The binder covers a mostly helical surface of a SigE family RNA polymerase sigma factor from Streptomycetaceae. Two stretches of the target chain contribute, offering aromatic and aliphatic side chains, several arginines, a few acidic groups and exposed loop backbone. The structures and outcomes described here all come from model predictions, so experiments might show different effects on binding.

Target sequence: MPGDEADFIEFAVSRQQSLYGLAFLLSGSREGAQDLTQTALARLFRYWRRASRAEDLDAYARTVLLRVFFAEKKRARRERAAHMLLDPPPPPDLPDLRLTVAAALDRLPPRTRAVVVLRYWADLSVEDTAAALGCSTGTVKTLSSRSRDRLRELLPDDLWKEHRHAG

Starting nanobody sequence: QVQLVESGGGLVQAGGSLRLSCGASGTTSSINRMGWYRQASGKQRELVASINLMDDEDYADSVKGRFTISRDNAKNTVYLQMNSLKPEDTAVYYCKAILSLGRRRYDYWGQGTQVTVSS

Backbone model:
Amino acid sequence: MPGDEADFIEFAVSRQQSLYGLAFLLSGSREGAQDLTQTALARLFRYWRRASRAEDLDAYARTVLLRVFFAEKKRARRERAAHMLLDPPPPPDLPDLRLTVAAALDRLPPRTRAVVVLRYWADLSVEDTAAALGCSTGTVKTLSSRSRDRLRELLPDDLWKEHRHAG
Amino acid sequence: QVQLVESGGGLVQAGGSLRLSCGASGTTSSINRMGWYRQASGKQRELVASINLMDDEDYADSVKGRFTISRDNAKNTVYLQMNSLKPEDTAVYYCKAILSLGRRRYDYWGQGTQVTVSS
């Protein structure tokens, strides 16, 4: 506990905003993002001694967050079969562009959403995205292509930034 | 560290069924994919089925429609339901877990369980 708790707190403080950003884009709500982030941080704390020895602690934390997200989607699917969903709450207090993007991402299937967020927000390579999700690079490329088409339909033209010259 | 324990192997008649189980323990929060491989006598180890953290399932062509992989997240356990077994399914079946942490990949293997299908 002595140095381990202080080290964890330093990590959590330094990474909380980026983990929350990832969680928000995945979950589509402030409450969901808060729950995902806190659950992920709790699991990182529980296994901190081993997690802190990881060569890439940020990748480790990301995997924990993704596992929590997909476990929650599986659970929510079962609960939705038993309940009617209420209307969504008012938009959270975030920049207008991020709110629009989050709403569009929420319309994507969870696995496609995860690829988009990892590739374009977290700036992971195709290979690193595939590794993080435990799937093939072909799957990442396919889902990336589908997501660009879908997001182009869902976002206003002015908000969709596409660099045609970029390869 | 991740430790993998298989169970459920044995002897079965052709056309029969078996269910393999693989329980994972240790630092399982970072597992990206789990699955089953098999190695018949004198052959190379081959993928049978795998499942990732998104519940995407992957199967070898030789087992599609006969084998089903599934996962119990609460117990960190993967299962392989093997139906319509054939003598060519005879092999040692190994559980595998993959942890991908950035550019480092860690593969963990179980000790294997024998499946024998008699004609």

Numbering runs sequentially along each chain, without an antibody scheme. At the start, the binder's CDR1 lies against target R50, Y60 and R67, its CDR2 reaches F70, K74, R111 and the L133 to C135 segment, and its CDR3 meets E55, Y60 and A131. Each round edits the best design so far, called the parent sequence, and is compared with it.

Round 1 is D56E in CDR2, and the modelled interaction gets weaker. Glutamate keeps the aspartate's salt bridge with target R111 and also packs against that arginine, but binder N52 loses its hydrogen bond to the backbone of target L133. The longer side chain may disturb its neighbours in the loop. D56 stays.

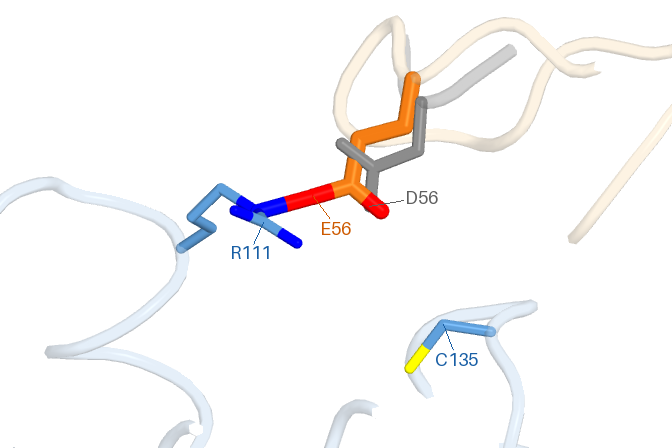
D56E beside target R111 and C135, with the old side chain gray, the new one orange and target residues blue. In every panel, a dashed line is a polar contact in that particular model; a bond that most other predictions lack is treated as absent in the text.

In round 2, N32V in CDR1 improves the modelled interface. Asparagine hydrogen-bonded to the backbone of target A131 and A132, whereas valine rests against G134. Elsewhere, binder S100 picks up a hydrogen bond to the A131 backbone, and framework N76 gains one to target R67. A compact, branched side chain may let the surrounding residues settle better. V32 joins the parent sequence.

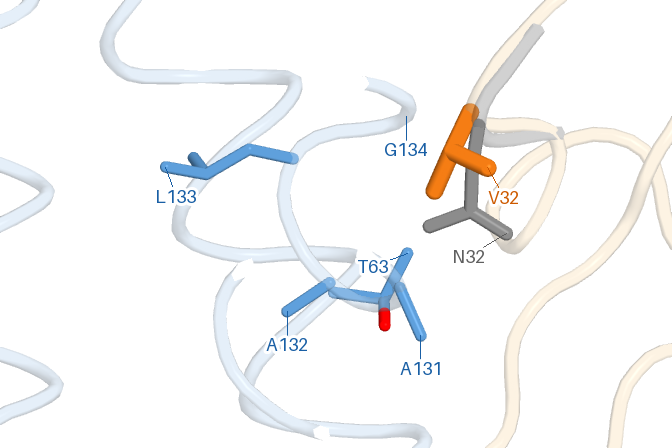
N32V with target T63 and A131 through G134.

Round 3 brings S29E, also in CDR1, which is predicted to be helpful. Serine lay against target V64 and used its backbone to hydrogen-bond to R67. Glutamate keeps that bond, packs on target Y47 and forms salt bridges with R43 and R67, so a negative charge seems to suit this arginine-rich patch. Binder R103 also gains a salt bridge with target D128. E29 is carried forward.

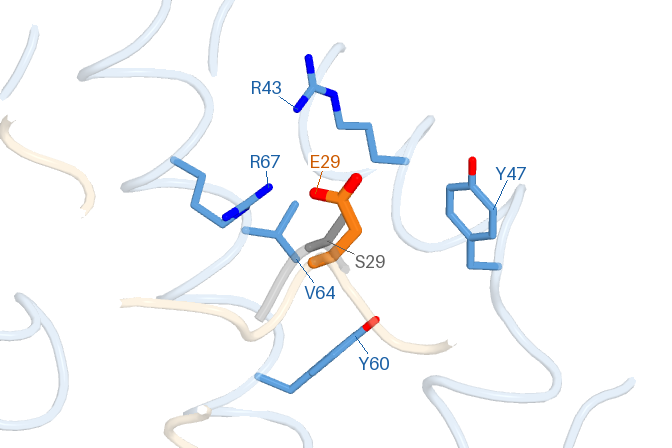
S29E among target R43, Y47, Y60, V64 and R67.

With V32T in round 4, the modelled interaction is about unchanged. Threonine has nearly the shape of valine, but only grazes target T63 and A131 through G134. Valine's packing on G134 therefore seems to matter little, and the position may mainly favor a small, branched residue. The parent sequence keeps V32.

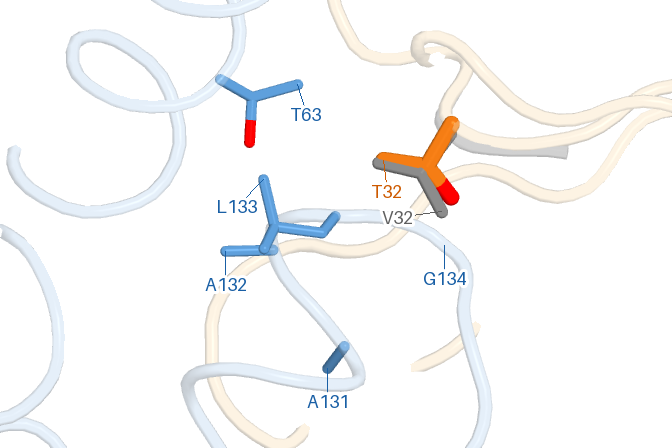
V32T next to target T63 and A131 through G134.

Round 5 tries E29T, which underperforms in silico. Threonine retains the backbone bond to target R67, packs on R43 and Y47, and hydrogen-bonds to Y60, while binder T27 gains a hydrogen bond to target R50. Both of glutamate's salt bridges are gone, though, and neutral contacts apparently cannot replace them. E29 remains.

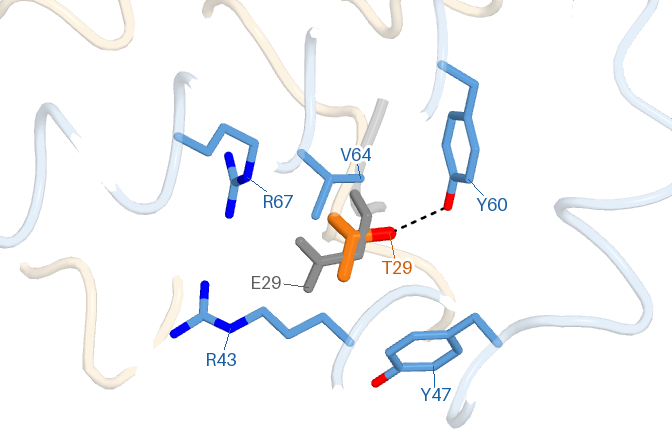
E29T with target R43, Y47, Y60, V64 and R67.

Round 6 combines S30L/L53I/R103S, one edit in each CDR, and the modelled interaction gets stronger. Leucine at 30 extends serine's contact with target Y60 to T63. Isoleucine at 53 touches target L66 and R67 as well as the F70 and L133 that leucine covered. Serine at 103 gives up arginine's salt bridge and packing with target D128. Binder L101 also reaches target A59, while binder E29 loses its bridge to R43. Broader nonpolar packing is a plausible explanation, but no single edit can be credited. All three enter the parent sequence.

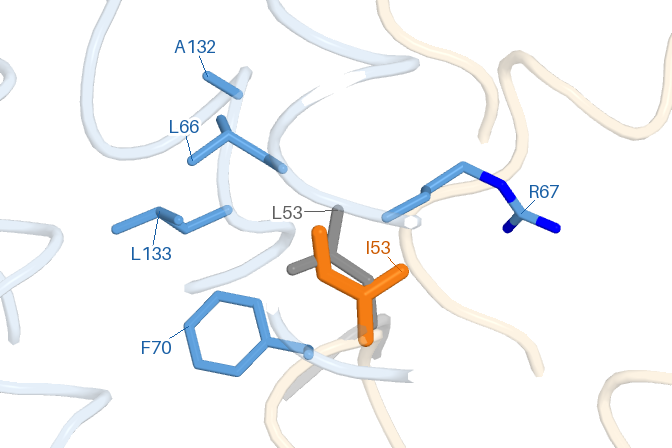
L53I, one of the three edits, beside target L66, R67, F70, A132 and L133.

T28D, in round 7, is predicted to be harmless but brings no gain. This CDR1 threonine hydrogen-bonded to target R67 through its backbone, and aspartate hardly contacts that arginine. Binder T27 loses its packing on target R50, while binder E29 regains packing and a salt bridge with R43. These changes may cancel out, and T28 is kept.

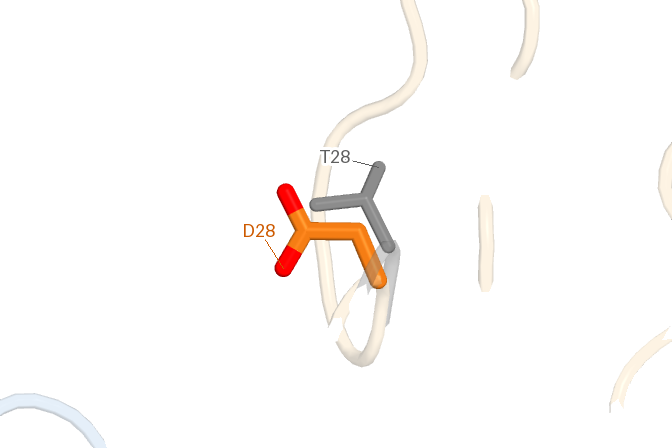
T28D, with no target residue near enough to be drawn.

In round 8, I53T makes the modelled interface deteriorate. Isoleucine sat against target L66, R67, F70 and L133, while threonine only brushes the last three. Binder T28 also loses its backbone bond to R67. Threonine is probably too small and polar for this largely hydrophobic patch, so I53 stays.

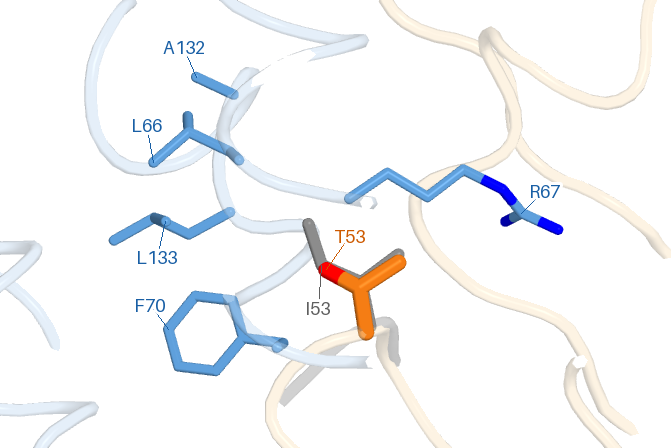
I53T facing target L66, R67, F70, A132 and L133.

Round 9 is N52Q in CDR2, and it is predicted to be very harmful. Asparagine packed on target G134 and hydrogen-bonded to the backbone of L133 and G134. The variant cannot be placed on the target with confidence, so its contacts are unknown. Hydrogen bonds to backbone demand precise geometry, and one extra methylene may push the amide out of position. N52 is retained.

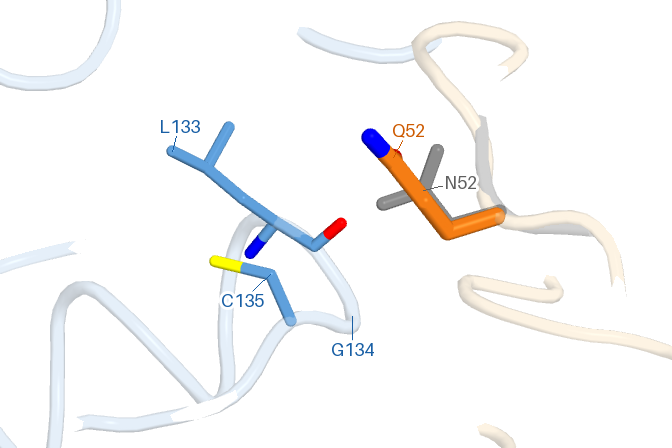
N52Q laid onto the parent sequence's pose, near target L133, G134 and C135.

With I31P in round 10, the modelled interaction gets much weaker. The backbone hydrogen bond from this CDR1 position to target R67 disappears, as does the one from binder T28. Binder T27 and E29 lose their packing on target R50 and Y47, respectively, although T28 now touches target Y60. Proline restricts the backbone and lacks an amide hydrogen, so it likely reshapes the loop. The parent sequence keeps I31.

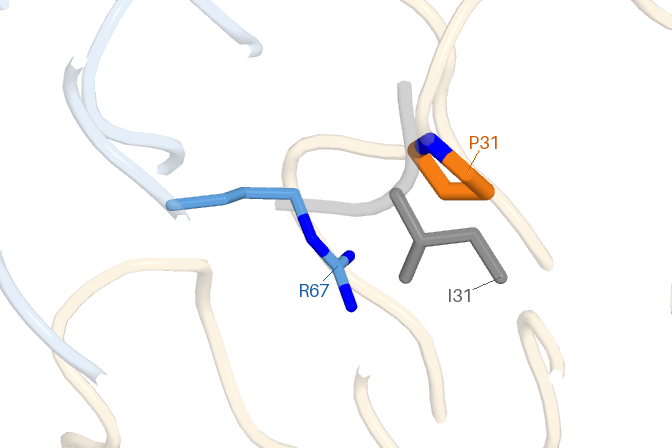
I31P beside target R67.

Round 11 tests L30H, which is predicted to be harmful. Histidine still packs on target Y60 and adds a hydrogen bond to it, but leucine's contact with T63 is lost, as is binder L101's contact with target A59. A flat, polar ring seems to fit here less well than an aliphatic side chain. L30 stays.

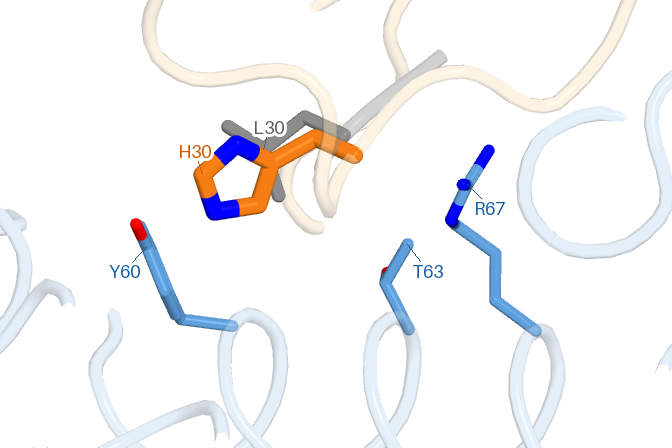
L30H with target Y60, T63 and R67.

In round 12, R105T in CDR3 outperforms the parent sequence in silico. Arginine had no consistent contact with the target, whereas threonine packs on target A131. Binder R104 loses its packing on target E55. The gain may come from the new contact, or from removing a long, flexible, positive side chain that had no partner. T105 is carried forward.

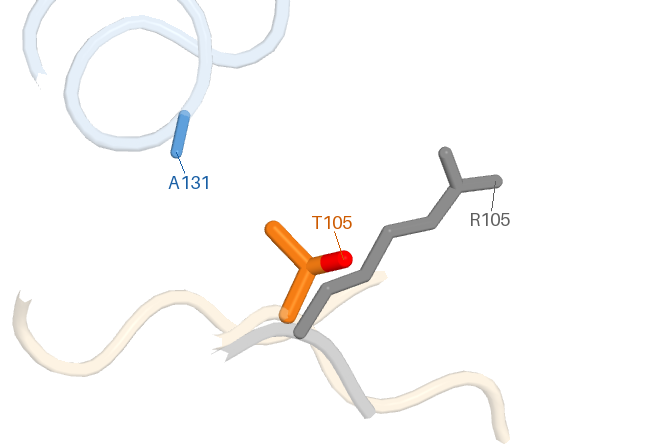
R105T beside target A131.

Round 13 makes G26Q/I53M/S100H across the three CDRs, and the modelled interface deteriorates sharply. Glutamine at 26 loses glycine's backbone hydrogen bond to target R50. Methionine at 53 contacts the same four target residues as isoleucine. Histidine at 100 packs on target A131 and A132, but gives up serine's hydrogen bonds with T63 and the A131 backbone. CDR1 contacts shift too: binder T27 moves from target R50 to Y47, and binder E29 trades its current links to target R50 and Y60 for salt bridges with R43 and R67. Larger residues at two small positions may be responsible, but the effects cannot be separated. None of the edits is kept.

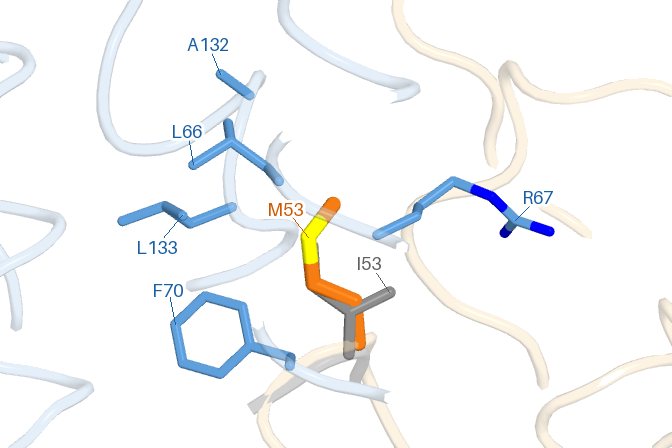
I53M, one of the three edits, among target L66, R67, F70, A132 and L133.

Round 14 applies T28E/E29L/I53M, which underperforms badly in silico. Glutamate at 28 hydrogen-bonds to target Y47 in place of threonine's backbone bond to R67. Leucine at 29 packs on target R43, Y47 and V64 and keeps its own backbone bond to R67, but loses the salt bridge with R50 and the contacts with Y60. Methionine at 53 again keeps isoleucine's partners. A cost for removing the charge at 29 would agree with E29T, though I53M appears in both this round and the previous one and could also contribute. The parent sequence stands.

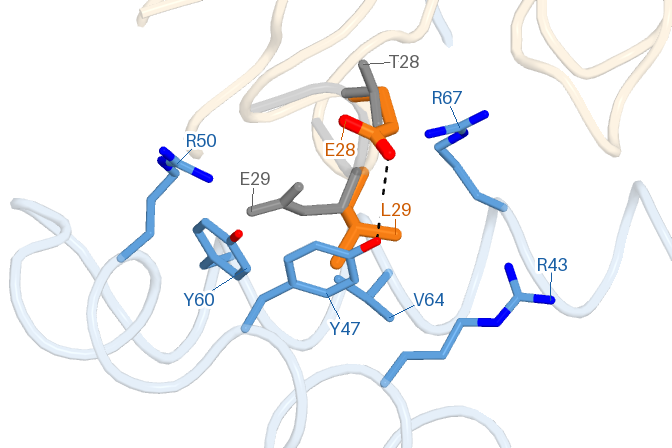
E29L and T28E with target R43, Y47, R50, Y60, V64 and R67.

For T27I in round 15, the predicted effect is neutral. Isoleucine keeps this CDR1 threonine's packing on target R50 and also reaches Y60. The contacts do not explain why the extra packing brings no benefit. T27 is left in place.

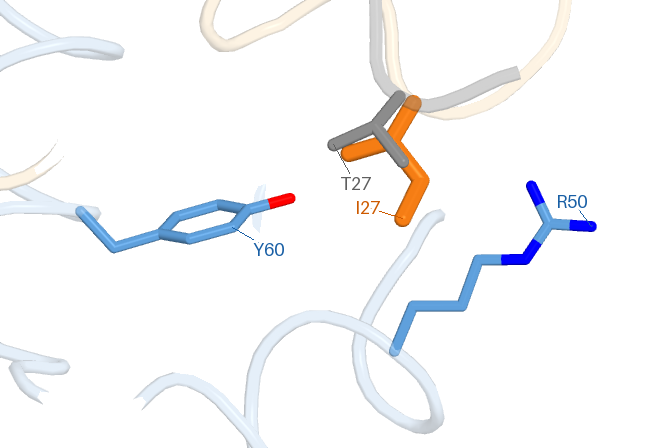
T27I against target R50 and Y60.

Round 16 is Y106F in CDR3, and it performs about as well as the parent sequence in silico. Removing the hydroxyl ends the hydrogen bond to target E55 and leaves the ring without a regular partner. That bond seems to contribute little, perhaps because water can take its place. Y106 remains.

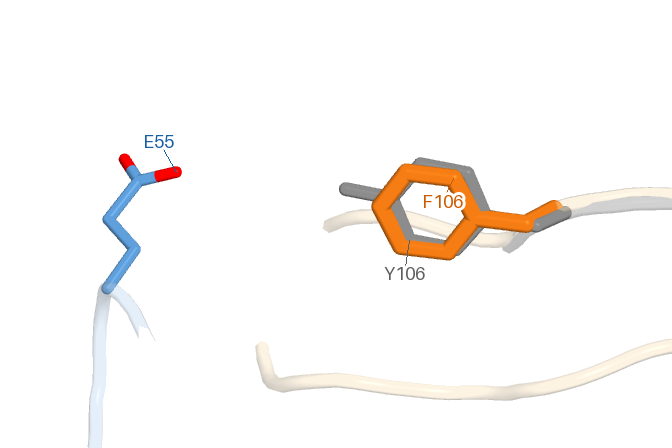
Y106F near target E55.

In round 17, L30F makes the modelled interaction far weaker. Phenylalanine keeps the contact with target Y60 but packs on V64 instead of T63. Binder G26 loses its backbone bond to target R50, and binder E29 loses its R50 salt bridge and Y60 hydrogen bond while gaining packing on R43. The bulky ring probably displaces CDR1, and like histidine it gives up the contact with T63. L30 is kept.

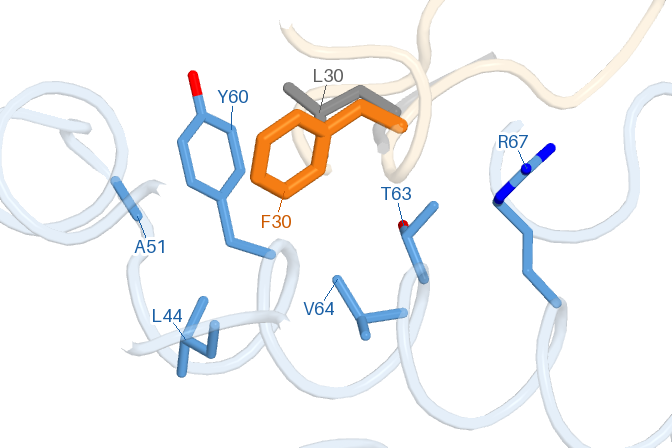
L30F among target L44, A51, Y60, T63, V64 and R67.

The best design overall is the one from round 12, carrying S29E/S30L/N32V/L53I/R103S/R105T. It far outperforms the starting nanobody in silico, and its interface is predicted with confidence.

Final sequence: QVQLVESGGGLVQAGGSLRLSCGASGTTELIVRMGWYRQASGKQRELVASINIMDDEDYADSVKGRFTISRDNAKNTVYLQMNSLKPEDTAVYYCKAILSLGSRTYDYWGQGTQVTVSS

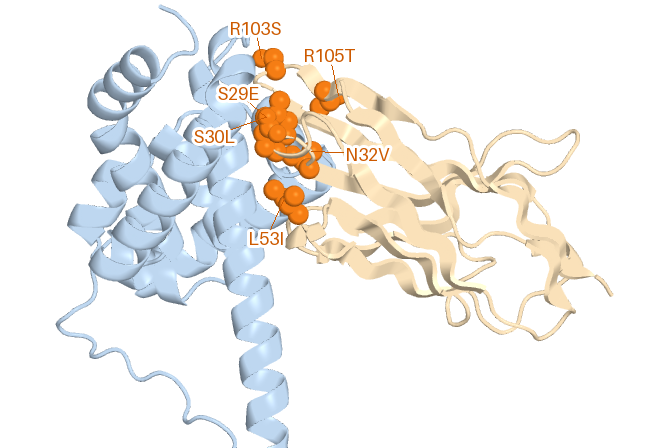
The final complex, with the target pale blue, the binder pale orange and side chains that differ from the start shown as orange spheres.

Against this target, the predictions favor a CDR1 whose backbone can hydrogen-bond to target R50 and R67, as it does through binder positions 26, 28, 29 and 31. Position 29 prefers glutamate among the target's arginines, position 30 suits leucine against target Y60 and T63, and position 32 takes a small, branched residue such as valine or threonine.

In CDR2, they favor asparagine at 52 against the backbone of target G134, and a hydrophobic residue such as isoleucine at 53 on target L66, F70 and L133. Aspartate is preferred to glutamate at 56, opposite target R111. Binder M54 packs on target F70 and L133, and binder D55 pairs with target K74 and R77, though neither was varied. In CDR3, threonine at 105 is favored beside target A131, while small S100 supplies hydrogen bonds nearby.

Binder positions 27, 28 and 106 each tolerate the single edit tried there. The predictions argue against proline at 31, aromatic rings at 30, an uncharged residue at 29, a small polar residue at 53, and lengthening the side chain at 52 or 56.